# Designing a minibinder against a Leptotrichiaceae methyltransferase

The surface our binder covers is a mostly helical patch on a methyltransferase from Leptotrichiaceae, where greasy side chains sit among charged ones.

Here is the target: MIEKIDEYEIDLDRSNFNITNDAITLFNFMIEDDISRGSILEIGPGSGYICLKLYKYNKDITAVEIQKEVFEVLEKNIRKNSLNIICLNEDVLKHDKKYDFIVTNPPYYKINSGKYPKSDIMKFSKFEFLLSQEALVSKIKSLLKDENSRFYMVYPIERKNELVKNLDKNGLIIKKELEKSRLYFISGSLKK

And here is the 90-residue starting binder: SRRRRIRRLLGRALRDLRRRLAYRRRHGIRDGLTDRQAEVIELYAAGASEYALEAPDPEAFLREERAWMRAEAPAPVQPYLQAFFGQVLD

The predicted pose of the binder on its target:
């Protein structure tokens, strides 16, 4: 299925993530900050909605995707739209660079929603096997350049307490937060 | 029918997986698996079972998922999912 993002065309399939209101909200939440200068990392870009949207604001974008089949679709979408986004198929836990801005929209499975496609369970499970919330938060700390760097992420509200504990454990502080549609969005930084 | 046979095998495989995970939890088995990974194993197996039964070719789908598991899943997870897939495919 082909979706359109501004002038871009995105191919969606079983291995790729649908464009969702959470990705749209996370993008809009991120651009409330001035992200026009510096390096941007997206962890687990899925369909590529966020990194493609960000390209108009800042072209210094790296997208890291651990799952090969998701990566292949993302790389095709980037190439198809002639974007100069660095797309890597690797484990972000082995990634060793620092960034001014980091964004991630991990897949989730809503317990009380029987309306989600069964493929969402499979996508969530595979992602969680490969990159737990604890590992992700710990790695984000090492990927931030300095106290001016920012990260942006979303989790279901039922994982908020887990997230707050993981952030505190890693010396990360919340700068802005938004609860919307049972989702918990944050931006954060290193402690001073 | 072939699909009905696969449904029975998946049902048994999932029950056996759940029993093994419950035994692990009850007896404090130290297998390198985190509690979170154990939760996700059960969720993944249940999801794979449901998706396979709706797929045009359930065996082909399950073989693709087993290939993913062998190539990509963390080492502590693999014995549990190997046993699950083997009960249906082998």
């Amino acid at each position: 299925m082909i979706e359109k993002i501004d002038e871009y065309e995105i191919d969606l399939d079983r291995s790729n993530f649908n464009i969702t209101n959470d990705a749209i909200t996370l993008f809009n939440f991120m651009i409330e900050d001035d992200i026009s200068r510096g390096s941007i990392l997206e962890i687990g870009p899925g369909s590529g909605y966020i990194c493609l949207k960000l390209y108009k604001y800042n072209k210094d974008i790296t997208a890291v995707e651990i799952q090969k089949e998701v990566f292949e679709v993302l790389e095709k979408n980037i190439r198809k739209n002639s974007l100069n986004i660095i797309c890597l198929n690797e484990d972000v836990l082995k990634h060793d660079k620092k960034y001014d801005f980091i964004v991630t929209n991990p897949p989730y499975y809503k317990i009380n929603s029987g309306k989600y496609p069964k493929s969402d369970i499979m996508k969530f499970s595979k992602f969680e096997f490969l990159l737990s919330q604890e590992a992700l938060v710990s790695k984000i700390k090492s990927l931030l350049k300095d106290e001016n760097s920012r990260f942006y992420m979303v989790y279901p509200i039922e994982r908020k307490n887990e997230l707050v504990k993981n952030l505190d454990k890693n010396g990360l502080i919340i700068k802005k937060e938004l609860e919307k549609s049972r989702l918990y969005f944050i931006s954060g930084s290193l402690k001073k | 029918s072939r699909r009905r046979r696969i449904r029975r095998l998946l049902g048994r495989a999932l029950r056996d997986l759940r029993r093994r995970l419950a035994y692990r939890r009850r007896h404090g088995i130290r297998d390198g698996l985190t509690d979170r990974q154990a939760e996700v194993i059960e969720l993944y197996a249940a999801g794979a079972s449901e998706y396979a039964l709706e797929a045009p070719d359930p065996e082909a789908f399950l073989r693709e998922e087993r290939a993913w598991m062998r190539a990509e899943a963390p080492a502590p997870v693999q014995p549990y999912l190997q046993a699950f897939f083997g009960q249906v495919l082998d």

The patch centres on target residues K118 to L130. The binder lays helix 2 along it, while helices 3 and 4 and the loop between them help surround F129. Below, R14 and all residues numbered above 100 are the target's; the rest are the binder's. Every structure and every change in binding comes from computation, not experiment. We compare each mutant with the parent, the best design so far.

1. We begin with G47A/A48L in helix 2, where G47 grazes target I121 and M122, and A48 rests on M122. Predicted affinity is higher, and this becomes the parent. A47 packs against K118 and I121, L48 stays on M122, and binder F61 and W68 reach M122 and L130, respectively. The added nonpolar bulk probably fills spare room, and alanine suits a helix better than glycine.

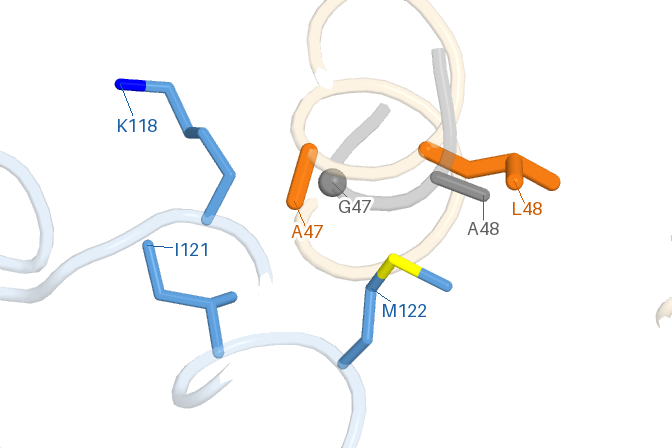
G47A/A48L beside target K118, I121 and M122, with old side chains gray, new ones orange and target residues blue. Only one of the repeated predictions is pictured each time, with dashes for its possible hydrogen bonds; only those that persist from model to model count as bonds in the text.

2. Next comes E65K/V77T. E65, in helix 3, touches target M122 and forms a salt bridge with K126; V77, in helix 4, contacts F129. The pair is predicted to be severely damaging, and no reliable complex emerges. Plausibly, lysine repels K126 while threonine puts a hydroxyl against a greasy ring.

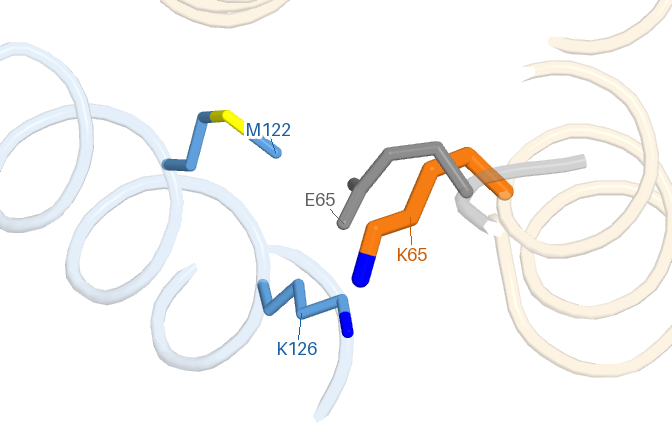
E65K with target M122 and K126.

3. In A47G/V77I, we change the alanine lying against target K118 and I121 and the valine on F129. The mutant scores below the parent. I77 still meets F129, but G47 only brushes the target, and W68 loses L130. The missing methyl group may be responsible, though isoleucine could contribute.

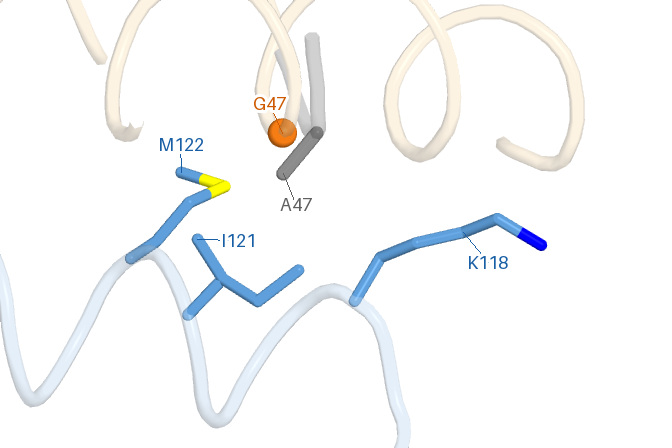
A47G with target K118, I121 and M122.

4. L43V/A47G pairs the same glycine with a change at L43, the helix 2 residue on target Y109. The modelled interaction gets weaker. V43 keeps Y109, whereas G47 gives up the packing on K118 and I121. Two setbacks sharing A47G suggest that the methyl matters, without isolating it.

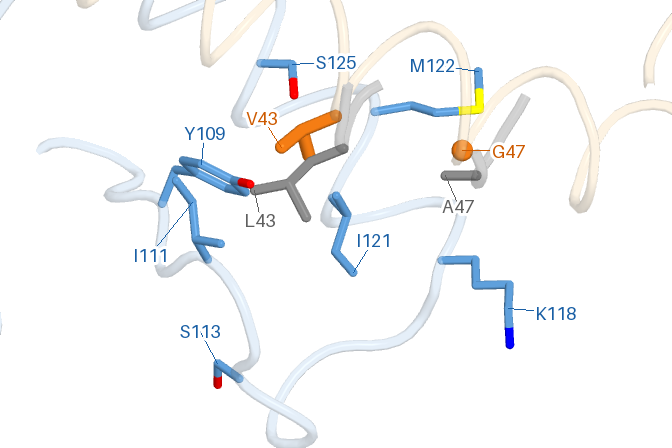
L43V/A47G near target Y109, K118, I121 and M122.

5. Now take P74A/L81F, in the loop and helix 4, where both original residues touch target F129. The modelled interface deteriorates sharply. A74 makes a backbone hydrogen bond to F129 and F81 packs on it, but W68 loses that ring and R36 its salt bridge to E128. A looser loop or a bulkier neighbour may disturb the fit around F129.

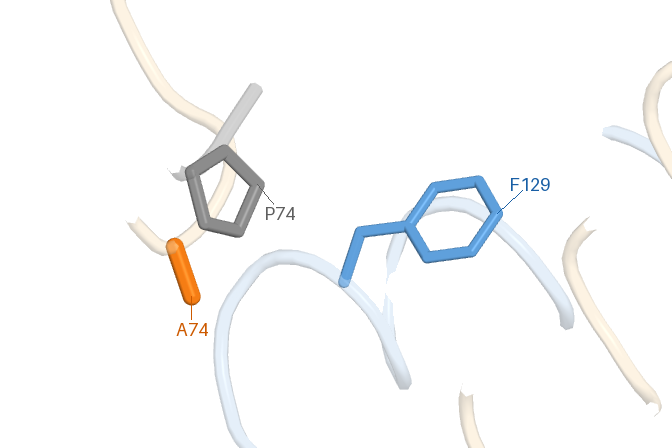
P74A with target F129.

6. V40T/L43I alters two helix 2 residues: V40 lies over target S125, E128 and F129, and L43 on Y109. The mutations are predicted to be tolerated, with no clear gain, so the parent stays. T40 keeps valine's contacts and hydrogen-bonds to Y109, I43 adds I111, and R36 switches its salt bridge from E128 to E162. Similar side-chain sizes probably preserve the fit.

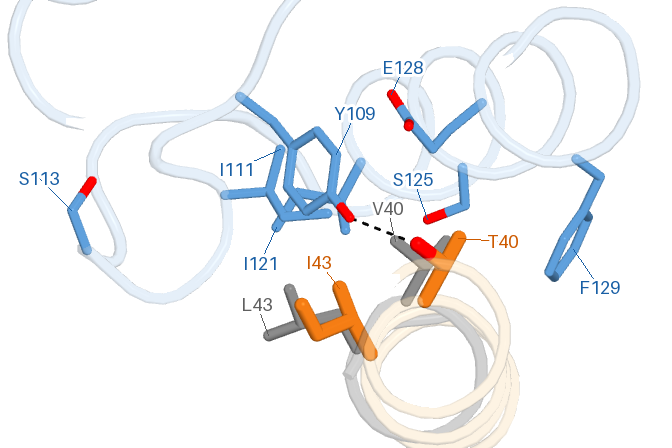
V40T/L43I among target Y109, I111, S125, E128 and F129.

7. With A47D/E72D, we replace the alanine on target K118 and I121, plus a helix 3 glutamate that skims L130. Predicted affinity is much lower. D47 touches I121 but forms no salt bridge with K118, and D72 remains peripheral. The likely cost is a charge pressed against a nonpolar surface.

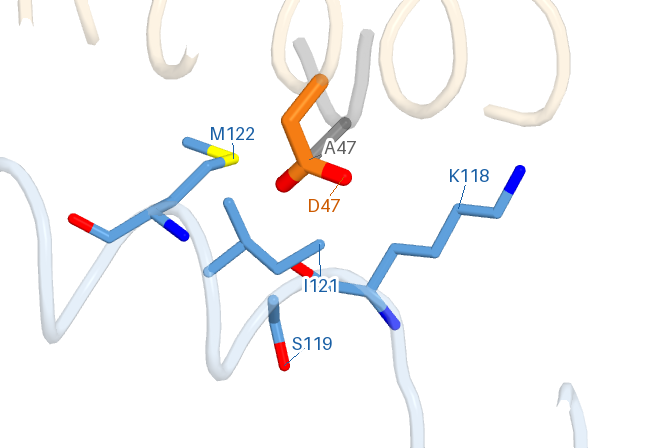
A47D with target K118, S119, I121 and M122.

8. Consider E39L/F61L. E39, in helix 2, hardly reaches target I111, while F61, in helix 3, leans on M122. This mutant scores level with the parent and is set aside. L39 is just as marginal and L61 has no stable contact, suggesting that the F61 contact is dispensable.

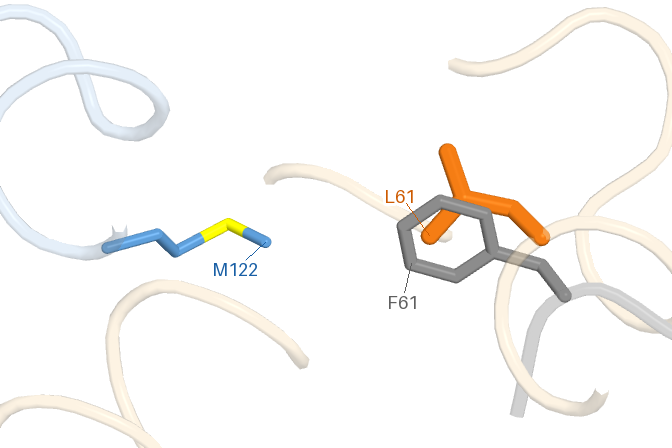
F61L with target M122.

9. E39H/Y44R changes that same outlying glutamate and the central helix 2 tyrosine, which spans target M122, S125, K126 and F129. The modelled interaction gets much weaker. H39 makes no lasting contact. R44 hydrogen-bonds to S125 and the M122 backbone, but brings positive charge near K126, which loses its salt bridge with E65. Repulsion and the missing ring probably outweigh the new bonds.

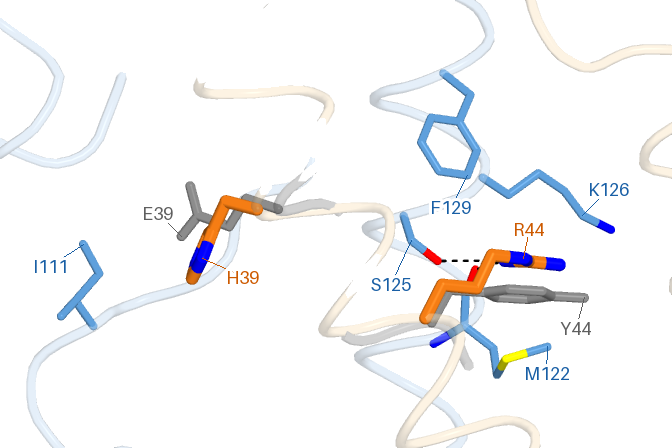
Y44R/E39H with target I111, M122, S125, K126 and F129.

10. We turn to Y51L/P74V. Y51, in helix 2, covers target K118, S119 and M122; P74 sits against F129. The modelled interface deteriorates. V74 touches F129 and L130 and adds a backbone hydrogen bond, but L51 loses S119, and the R36 salt bridge to E128 disappears. Either the tyrosine's reach or the proline's rigidity may be missed.

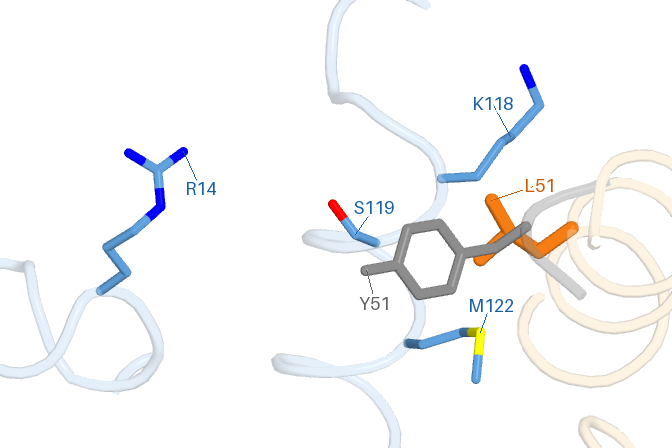
Y51L with target R14, K118, S119 and M122.

11. In E50D/F61I, the helix 2 glutamate starts out salt-bridged to target K118, and the phenylalanine rests on M122. Predicted affinity is essentially unchanged, and we keep the parent. D50 preserves the bridge while I61 lets go of the target. A shorter acid apparently suffices, and F61 again looks optional.

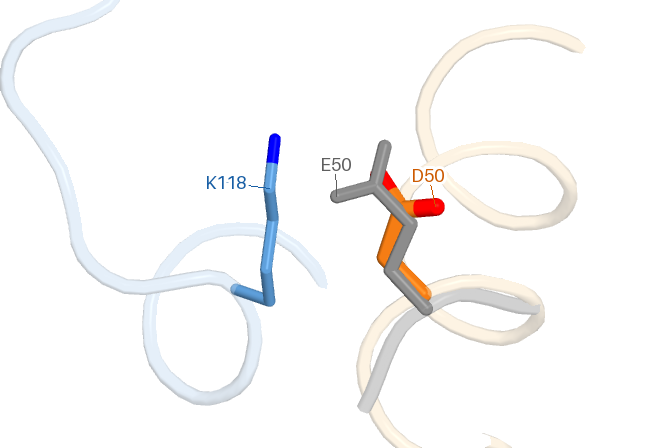
E50D with target K118.

12. V40R/A47I enlarges the valine over target S125, E128 and F129 and the alanine against K118 and I121. The mutant scores far below the parent, with no dependable binding arrangement to inspect. Both positions face the target closely, so either larger side chain could prevent helix 2 from seating.

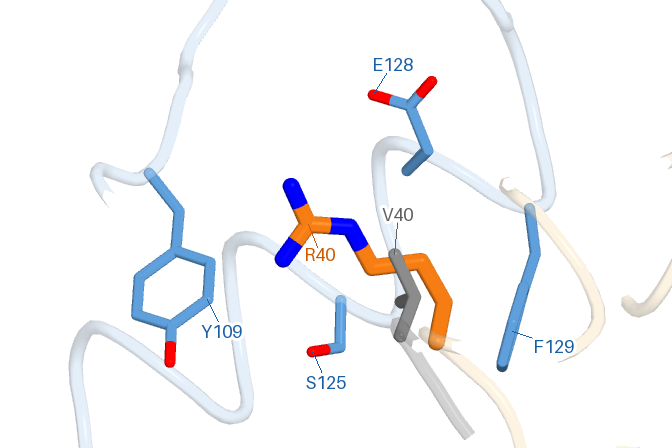
V40R with target Y109, S125, E128 and F129.

13. Next is W68D/V77L. W68, in helix 3, spreads across target K126, F129 and L130, and V77 meets F129. These mutations are predicted to be highly damaging. L77 retains F129 and binder M69 moves onto K126 and F129, but D68 scarcely reaches K126. A small acid presumably cannot replace tryptophan's broad nonpolar face.

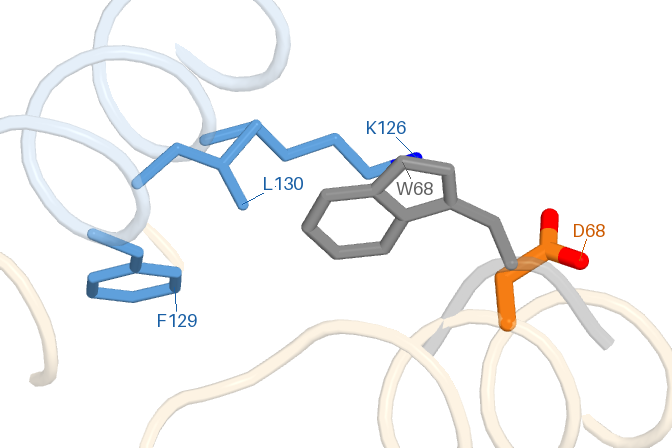
W68D with target K126, F129 and L130.

14. I41F/V77F puts rings at two positions that flank target F129, on helices 2 and 4. Predicted affinity is lower. F77 keeps the contact and M69 gains it, but F41 and W68 both lose it. The rings probably crowd a pocket suited to smaller aliphatic residues.

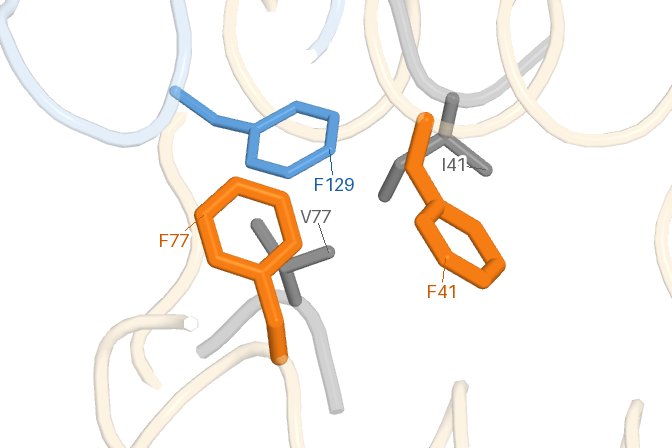
V77F/I41F around target F129.

15. E65G/V77I revisits the glutamate on target M122 and K126 and the valine on F129. The modelled interaction gets weaker. I77 holds its contact, while G65 offers the target nothing steady. Losing the salt bridge is a plausible cause, although V77I has now appeared in two weaker-scoring mutants.

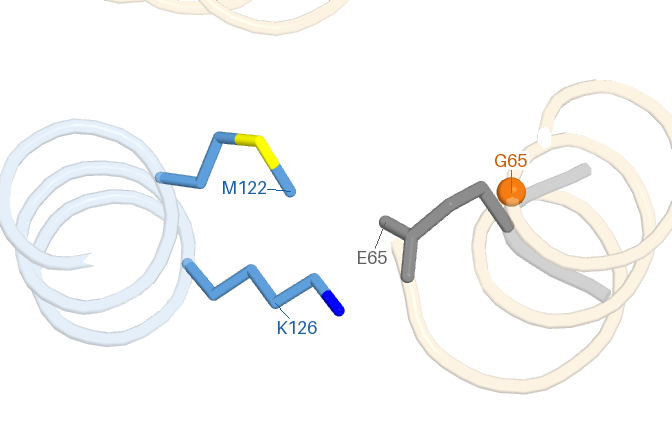
E65G with target M122 and K126.

16. Now R36K/A47L. R36, in helix 2, pairs with target E128 and lies against the like-charged R159; A47 contacts K118 and I121. The modelled interface deteriorates drastically, leaving no trustworthy placement of the binder. Lysine conserves the charge, so suspicion falls on leucine's bulk, echoing A47I, though arginine's shape may also matter.

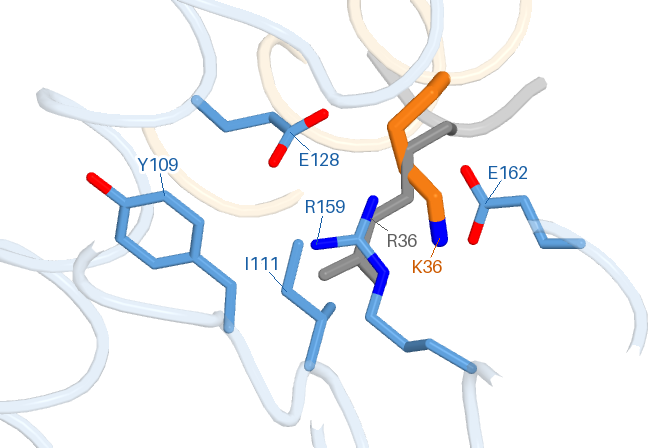
R36K near target E128, R159 and E162.

17. Y44P/Y51I replaces both helix 2 tyrosines, which together stretch from target K118 to F129. The result scores far below the parent. P44 retains only M122 and S125, and I51 only K118. Much of the packing is gone, and proline probably distorts the helix too.

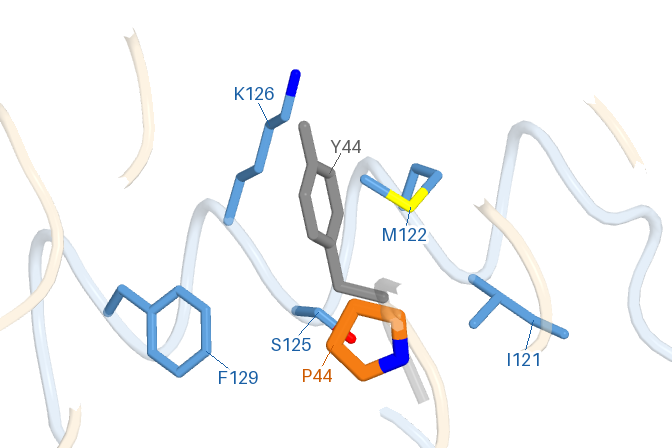
Y44P with target I121, M122, S125, K126 and F129.

18. V40T/A73L changes the valine over target S125, E128 and F129, and a loop alanine with no consistent target contact. The pair is predicted to be advantageous and becomes the parent. T40 keeps the same neighbours, and L73 now packs against F129. R36 trades E128 for E162 as its salt-bridge partner, and E50 shifts from its K118 bridge to Y116. Since V40T was neutral alongside L43I, the leucine is the likelier source of the gain, though it is never tested alone.

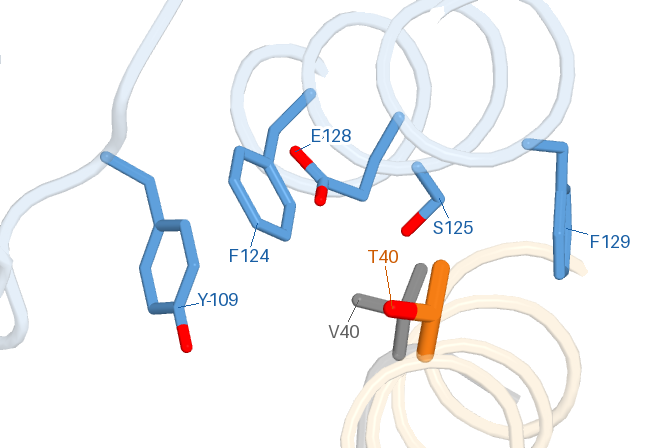
V40T with target Y109, F124, S125, E128 and F129.

That mutant is our best design. It carries V40T/G47A/A48L/A73L, has a confidently modelled interface, and scores far above the start: SRRRRIRRLLGRALRDLRRRLAYRRRHGIRDGLTDRQAETIELYAAALSEYALEAPDPEAFLREERAWMRAELPAPVQPYLQAFFGQVLD

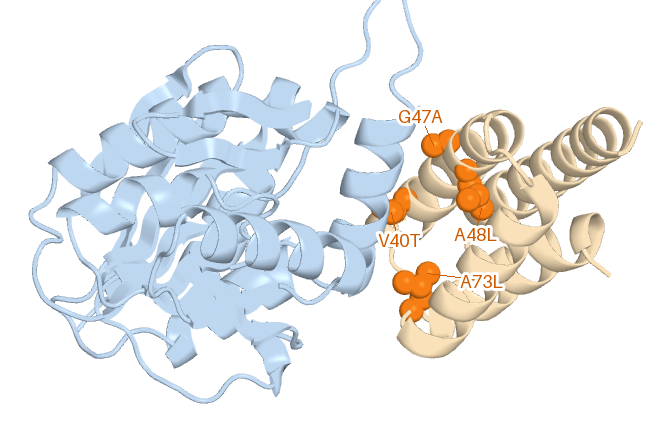
The final complex, with the target pale blue, the binder pale orange and side chains that differ from the start as orange spheres.

So what does this target want? Remembering that the mutations came in pairs, the predictions favor a nonpolar enclosure for target F129, built from binder I41, Y44, L73, P74, V77 and L81. They favor a tightly seated helix 2, with valine or threonine at 40, alanine at 47, leucine at 48 against M122, and tyrosines at 44 and 51. Over target K126 they favor tryptophan at 68 and glutamate at 65. Acids near K118 and an arginine at 36, facing E128 or E162, supply further charge pairing.

Positions 39 and 61 appear more forgiving, and 43 and 50 accept close substitutes. The predictions argue against glycine, charge or bulk at 47, arginine at 40, positive charge beside K126, extra rings around F129, replacing P74, and proline in the middle of helix 2.